User: What surface does this minibinder cover on its target, 2-hydroxychromene-2-carboxylate isomerase from Nostocales?

Target: MPQRIKVYSYSIYHSANSYIGIILAEKSLQGLPVDIERRPIYIPKERGIKVADLQGGNESAAVSLYHKEDCLRWAKKYGIEIRFKELEEFRRWVKRWQEMKFAREELPARAYYAARGSGKEHLLDAAFYRASYVDLLDVNDESVIRKVANDVGLNGDRILELAQDEAAKQAAVEALAEYDQFGCPGVPTWVVEGEKFWGKDRVDWLTEKVKELSLTAP

Starting binder: SEEERRRIMSSPEYKEFVRESAELLREAEKNGTKDDFIYFLYDILADHAGKDEIVENILEEFR

Backbone model:
Amino acid sequence: MPQRIKVYSYSIYHSANSYIGIILAEKSLQGLPVDIERRPIYIPKERGIKVADLQGGNESAAVSLYHKEDCLRWAKKYGIEIRFKELEEFRRWVKRWQEMKFAREELPARAYYAARGSGKEHLLDAAFYRASYVDLLDVNDESVIRKVANDVGLNGDRILELAQDEAAKQAAVEALAEYDQFGCPGVPTWVVEGEKFWGKDRVDWLTEKVKELSLTAP
Amino acid sequence: SEEERRRIMSSPEYKEFVRESAELLREAEKNGTKDDFIYFLYDILADHAGKDEIVENILEEFR
Repeated sequence: MPQRIKVYSYSIYHSANSYIGIILAEKSLQGLPVDIERRPIYIPKERGIKVADLQGGNESAAVSLYHKEDCLRWAKKYGIEIRFKELEEFRRWVKRWQEMKFAREELPARAYYAARGSGKEHLLDAAFYRASYVDLLDVNDESVIRKVANDVGLNGDRILELAQDEAAKQAAVEALAEYDQFGCPGVPTWVVEGEKFWGKDRVDWLTEKVKELSLTAP
Repeated sequence: SEEERRRIMSSPEYKEFVRESAELLREAEKNGTKDDFIYFLYDILADHAGKDEIVENILEEFR
């Protein structure tokens, strides 16, 4: 019988490519002997993204437009519901920044790790993406995390409490350290026996690798 | 679209967003978190075609 193949899945909750890619990978790997290990991460403040690295010229604007068109194309092909933020969402989110005590995407990642082992962490994980890309909510908002956790049958107050604890912090730090140790170039990235597959458009290469391993495993 | 982008950027709502964001950026500078706030702006605008222009407009207002 084929041995089950471990697939590490690194992503950030505010990534349209991660949202689409995770769904595509689950669909493409369906029926194969795989264990998908979700590893939500965040970018810590001290990692340092310089302003110059984020700013671009006309090429950057063209790339950003293409990115959105490409995400919409992929989502349409596979029946994935996706919406993008508009000015009113941006205004609400920028005002709330003053109240944030965690790095962007840190709190929902900690909430995932707080839920890990409950048997419902995969539901929470998927619900965070839908909250961000369907309901256009900010998953860094504690009220959103509480509601989403309650909706999937977890205790939202308890999840938020546990997300503050050292165990959830350490799990999120470890996931980022693993991401760095593998040399992941971005998100989403899947890692299978040390080989990296970066982007929603690499899921068929990921699937081919898994099929190859399933046929050659002892 | 380009037409939709131009309409949004000439709107009173957009101009108020730029002004509000610049004020928050000034507060972030006083608190030593300026770069964190700029990163936050790029993060929330990650999927927006005009993100570089929007951030530059905020920086111009900040200056």

Model: It covers a largely hydrophobic helical face formed by the target's Leu87, Phe90, Trp93, Val94 and Trp97, with Arg91 and Arg104 adding positive charge. The binder's second and third helices lie here, the third also reaching the target's Val51 and Leu54, and the following loop extends to the target's Leu65 and Tyr133. All the structures and outcomes here are computed predictions, not measurements.

User: How does a variant with Ala28Trp and Glu56Thr fare?

Model: It ranks far lower than its parent, the starting design. Neither Ala28 in the binder's second helix nor Glu56 in its fourth has a steady target contact, and the variant cannot be placed reliably, so the contacts leave the drop unexplained.

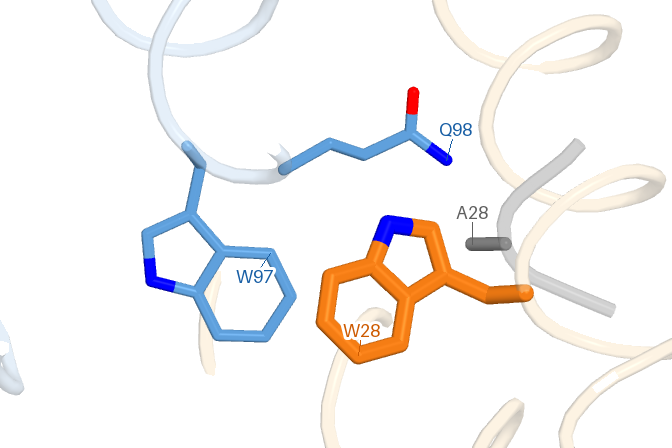
Ala28Trp is shown with the target's Trp97 and Gln98, the old side chain in gray, the new in orange and target residues in blue. Only one of the repeated predictions is pictured each time, with dashes for its possible hydrogen bonds; only those that persist from model to model count as bonds in the text.

User: What about Thr33Arg with Asp47Glu?

Model: This variant is a better predicted binder and becomes the parent. In the third helix, Thr33 only grazes the target's Trp97, whereas Arg33 rests against it. In the loop, Asp47 touches the target's Phe84 and hydrogen-bonds to Tyr133. Glu47 keeps that bond, lies against the target's Ser15 and Tyr133, and adds a hydrogen bond to the backbone of Ala16. Its extra methylene probably supplies the reach, though either mutation could account for the gain.

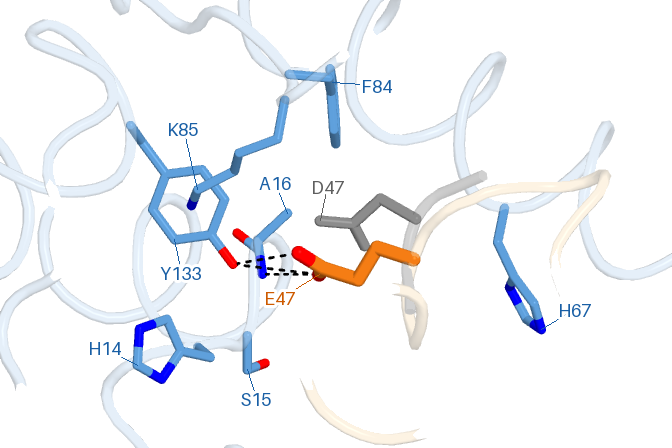
Asp47Glu is shown among the target's Ser15, Ala16, Phe84 and Tyr133.

User: And Phe40Leu with Ile44Met?

Model: The pair is expected to hurt and is not kept. Both lie in the third helix. Phe40 spans the target's Trp93, Val94, Trp97 and Met100, while the smaller leucine retains only Trp97 and Met100. Position 44 stays on the target's Trp93 but trades Arg104 for Phe90, and binder contacts with Val51 disappear. Poorer filling of the hydrophobic face is a plausible cause.

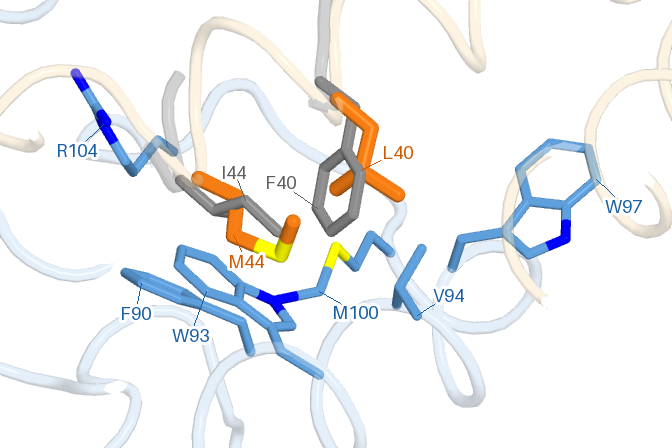
Phe40Leu and Ile44Met appear with the target's Phe90, Trp93, Val94, Trp97 and Met100.

User: What does Phe17Val do alone?

Model: It is predicted to impair binding greatly, so Phe17 stays. From the second helix, that ring contacts the target's Leu87, Phe90, Arg91 and Val94. With valine, no dependable binding position emerges, probably because a short, branched side chain cannot bridge the patch.

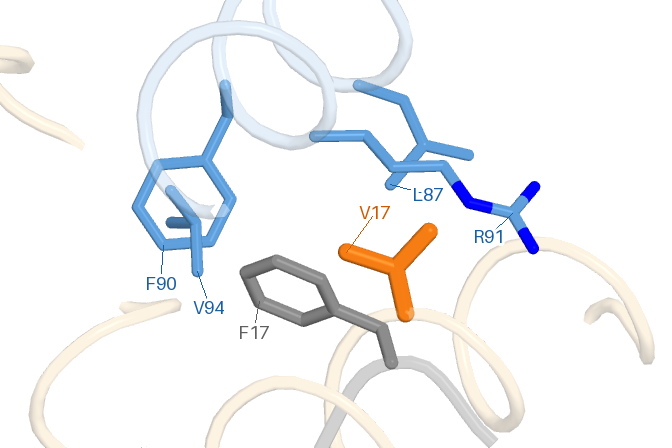
Phe17Val is shown with the target's Leu87, Phe90, Arg91 and Val94.

User: How about Glu47Gly?

Model: It makes a much poorer predicted binder, and the parent stands. Glycine gives up the hydrogen bonds to the target's Ala16 and Tyr133 and merely brushes Ser64 and Lys68. This suggests that glutamate anchors the loop, which glycine may also make more flexible.

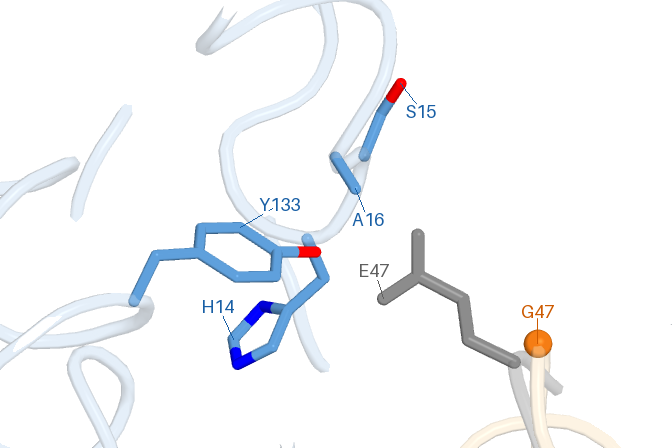
Glu47Gly appears beside the target's His14, Ser15, Ala16 and Tyr133.

User: What happens with Leu24Ile and Phe37His?

Model: The variant ranks far lower and is dropped. In the parent, second-helix Leu24 meets the target's Val94, and third-helix Phe37 meets Trp97. The variant has no trustworthy placement. Histidine is more polar than phenylalanine, and isoleucine branches closer to the backbone than leucine, so either could disturb this hydrophobic packing.

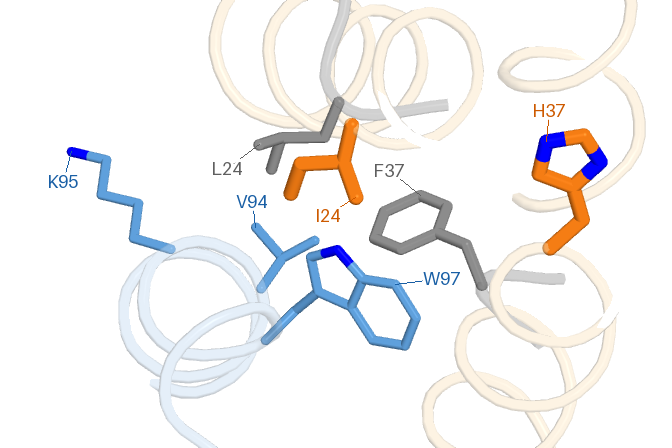
Leu24Ile and Phe37His are laid onto the parent's pose, near the target's Val94, Lys95 and Trp97.

User: And Leu45Met with Ala49Pro?

Model: Together they are predicted to improve binding, and both carry forward. At the end of the third helix, Met45 contacts the target's Phe90 as leucine does. In the loop, Ala49 touches the target's Leu65, while Pro49 also reaches Ser64 and Lys68. The binder's His48 gains a hydrogen bond to the target's Glu86. Proline may stiffen the loop in a useful shape, but its effect cannot be separated from methionine's.

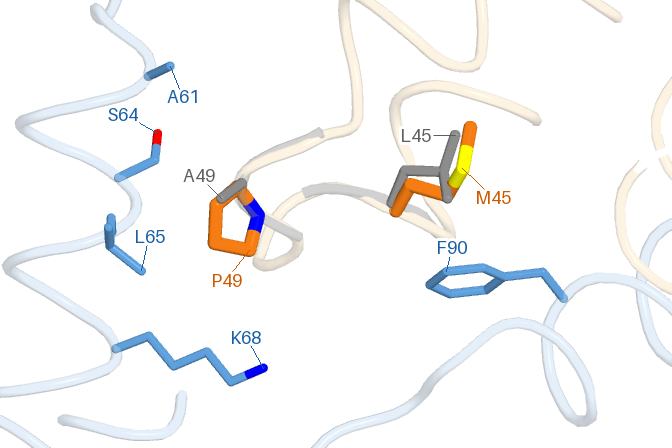
Leu45Met and Ala49Pro are shown with the target's Ser64, Leu65, Lys68 and Phe90.

User: What comes of Leu41Asp and Asp43Arg?

Model: They are expected to hurt badly, and neither is kept. In the parent's third helix, Leu41 skims the target's Val94 and Asp43 lies against Arg104. The variant's placement is uncertain, but chemistry suggests possible causes: Asp41 puts a charge by a hydrophobic patch, and Arg43 could repel the target's arginine.

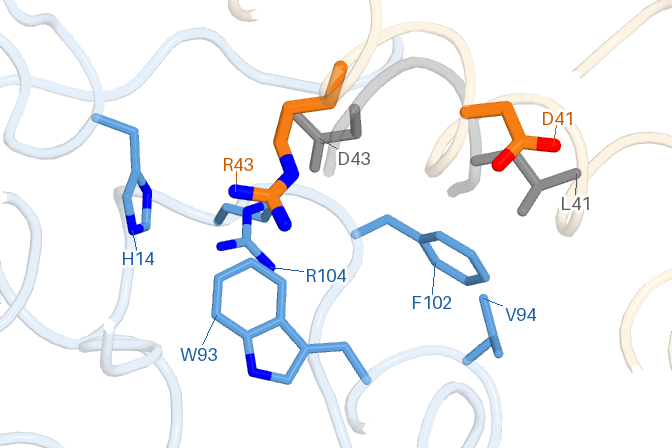
Leu41Asp and Asp43Arg are overlaid on the parent's pose, with the target's Trp93, Val94 and Arg104.

User: How does Glu47Val with Pro49Tyr compare?

Model: It is predicted to bind far more weakly, so the parent remains. Val47 touches the target's His14, but its side chain cannot hydrogen-bond to Ala16 or Tyr133. Of proline's target partners, Tyr49 keeps only Leu65, and the bond from binder His48 to target Glu86 goes too. The loop seems to lose its fit, perhaps through both mutations.

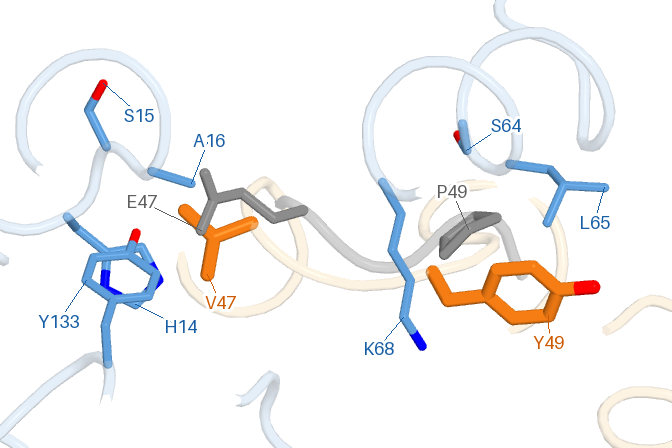
Glu47Val and Pro49Tyr appear with the target's His14, Ala16, Leu65 and Tyr133.

User: What does Glu47Gly do now that the parent has Met45 and Pro49?

Model: It again ranks far lower and is discarded. Gly47 makes no lasting target contact, and the binder's His48 loses its bond to the target's Glu86. Met45 and Pro49 apparently cannot compensate for the missing glutamate.

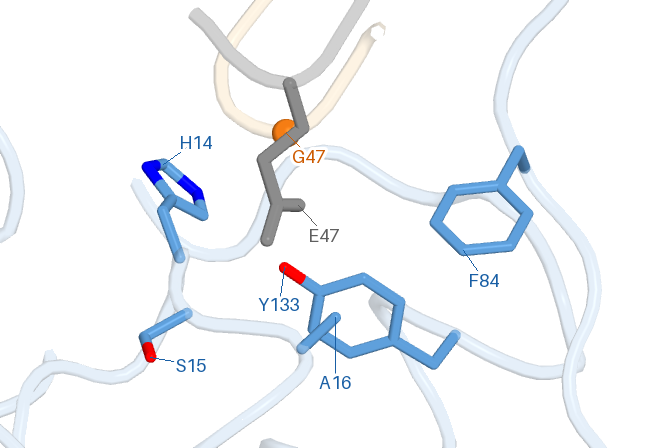
Glu47Gly is shown with the target's Ser15, Ala16, Phe84 and Tyr133.

User: What about Leu24Val?

Model: This variant is predicted to bind more tightly and is the new parent. Val24 keeps leucine's contact with the target's Val94 and adds Trp97. Elsewhere, binder Asp43 gains a backbone hydrogen bond with target Arg104, while binder Phe40 leaves Val94. The shorter side chain may let the helices settle differently against the target. Since valine also branches near the backbone, branching alone is unlikely to explain the earlier result with Leu24Ile and Phe37His.

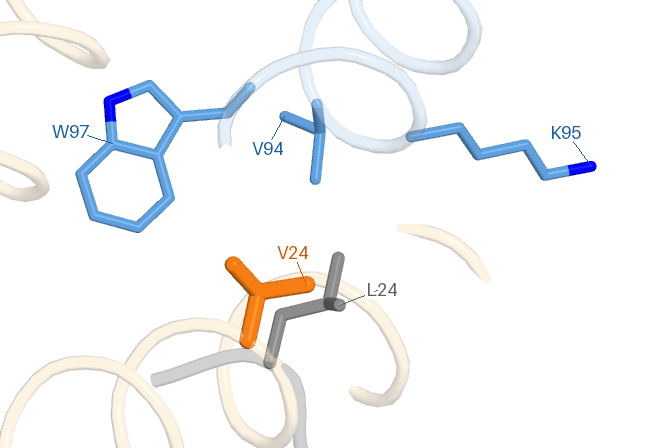
Leu24Val appears beside the target's Val94, Lys95 and Trp97.

User: And Glu20Arg combined with Glu47Gly?

Model: That is a far poorer predicted binder and is set aside. In the second helix, Glu20 forms a salt bridge with the target's Arg91, whereas Arg20 hydrogen-bonds to Gln98. Gly47 replaces glutamate's contacts with a backbone hydrogen bond to the target's Ser64. Salt bridges from binder Glu16 to target Arg91 and binder Asp36 to target Lys45 also vanish. Glu47Gly alone is costly in earlier parents, so the share due to Glu20Arg is unclear.

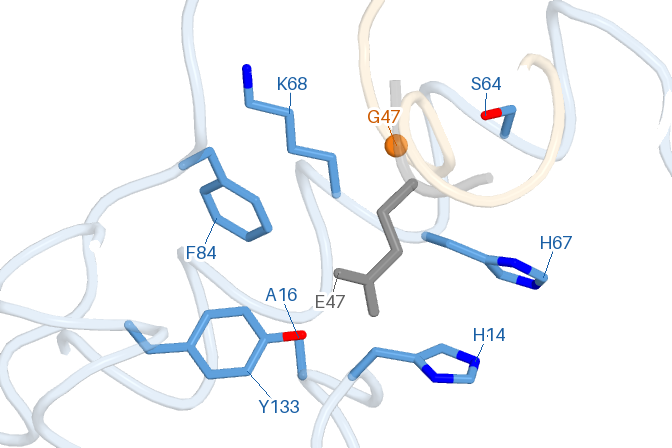
Glu47Gly is shown among the target's Ala16, Ser64, Phe84 and Tyr133.

User: How do Val24Tyr and Ile38Ala fare?

Model: They are predicted to impair binding severely and are not carried forward. The binder sits differently: position 24 moves from the target's Val94 and Trp97 to Ala61, and third-helix position 38 from the target's Val51 to Leu87. Tyrosine may be too bulky for the original arrangement, or alanine too small to support it.

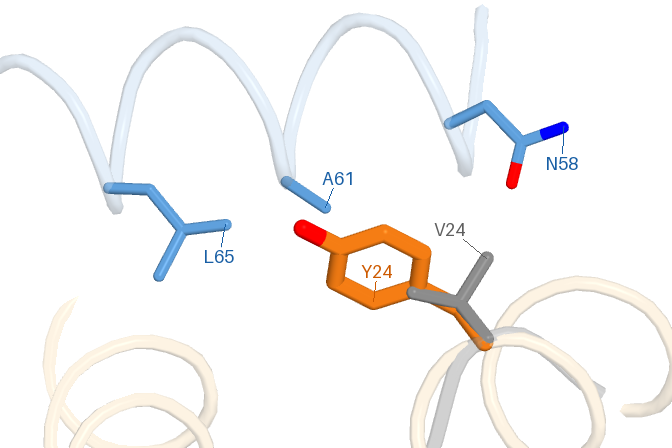
Val24Tyr is shown with the parent laid onto the new pose, by the target's Asn58, Ala61 and Leu65.

User: What does Tyr39Phe change?

Model: It ranks about the same, and the parent keeps tyrosine. This third-helix ring moves from the target's Leu54 to Gly48 and Ile49, while binder Glu47 loses touch with target Ser15. The hydroxyl appears to offer little net benefit.

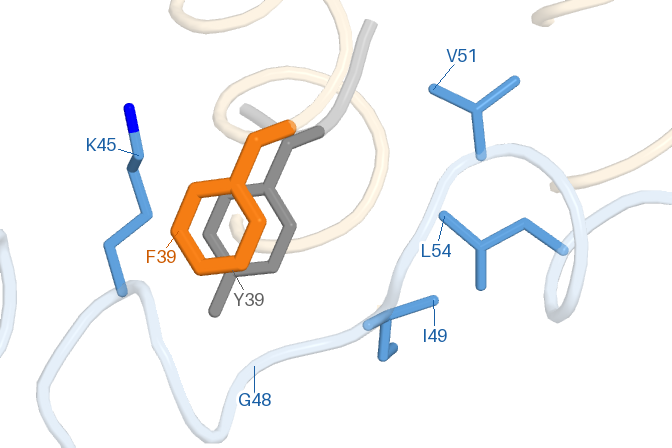
Tyr39Phe appears with the target's Gly48, Ile49 and Leu54.

User: And Ile38Phe with Asp52Glu?

Model: The variant is predicted to bind much more weakly and is not kept. Phe38 meets the target's Val51 as isoleucine does. In the fourth helix, position 52 swaps a glancing contact with the target's Leu54 for equally faint ones with Ser60 and Ala61. The binder shifts, possibly to accommodate the larger ring, but these contacts do not settle the cause.

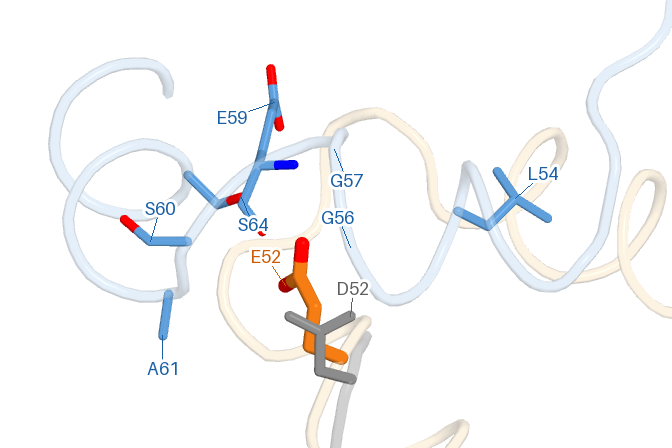
Asp52Glu is shown near the target's Leu54, Ser60 and Ala61.

User: Which design ranks highest overall?

Model: The one carrying Leu24Val, Thr33Arg, Leu45Met, Asp47Glu and Ala49Pro. It is a far better predicted binder than the starting design, with a confidently modelled interface.

Final binder: SEEERRRIMSSPEYKEFVRESAEVLREAEKNGRKDDFIYFLYDIMAEHPGKDEIVENILEEFR

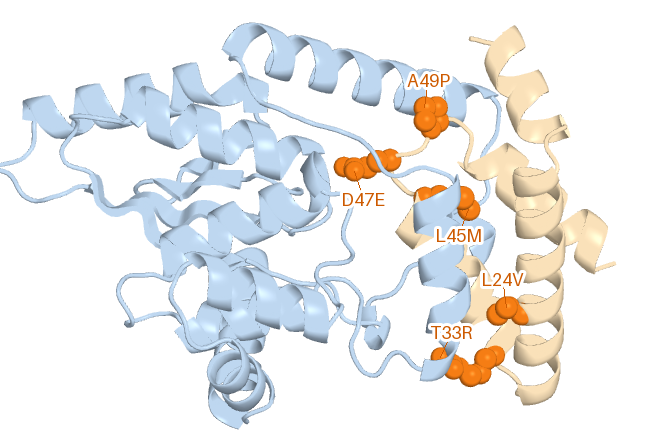
The final complex shows the target in pale blue and the binder in pale orange, with side chains that differ from the start as orange spheres.

User: What does this target want from a binder?

Model: The predictions favor broad hydrophobic coverage of the target's face from Leu87 to Met100. On the binder, that means an aromatic ring at 17 and a compact valine at 24, each supported by a single mutation. Phe37, Phe40 and Ile44 extend that coverage, Arg33 and Met45 flank it, and Ile38 covers the target's Val51, though their evidence comes from paired mutations. Position 39 accepts tyrosine or phenylalanine.

In the binder's loop, they favor glutamate at 47, reaching the target's Ala16 backbone and Tyr133, and probably proline at 49. Acidic side chains at binder positions 16, 20, 36 and 43 complement the target's Arg91, Lys45 and Arg104.

The clearest things to avoid are stripping away Glu47's side chain and shrinking Phe17. Less directly, the predictions also argue against reversing the charge at 20 or 43, making 37 or 41 polar, and placing bulky rings at 24, 38 or 49.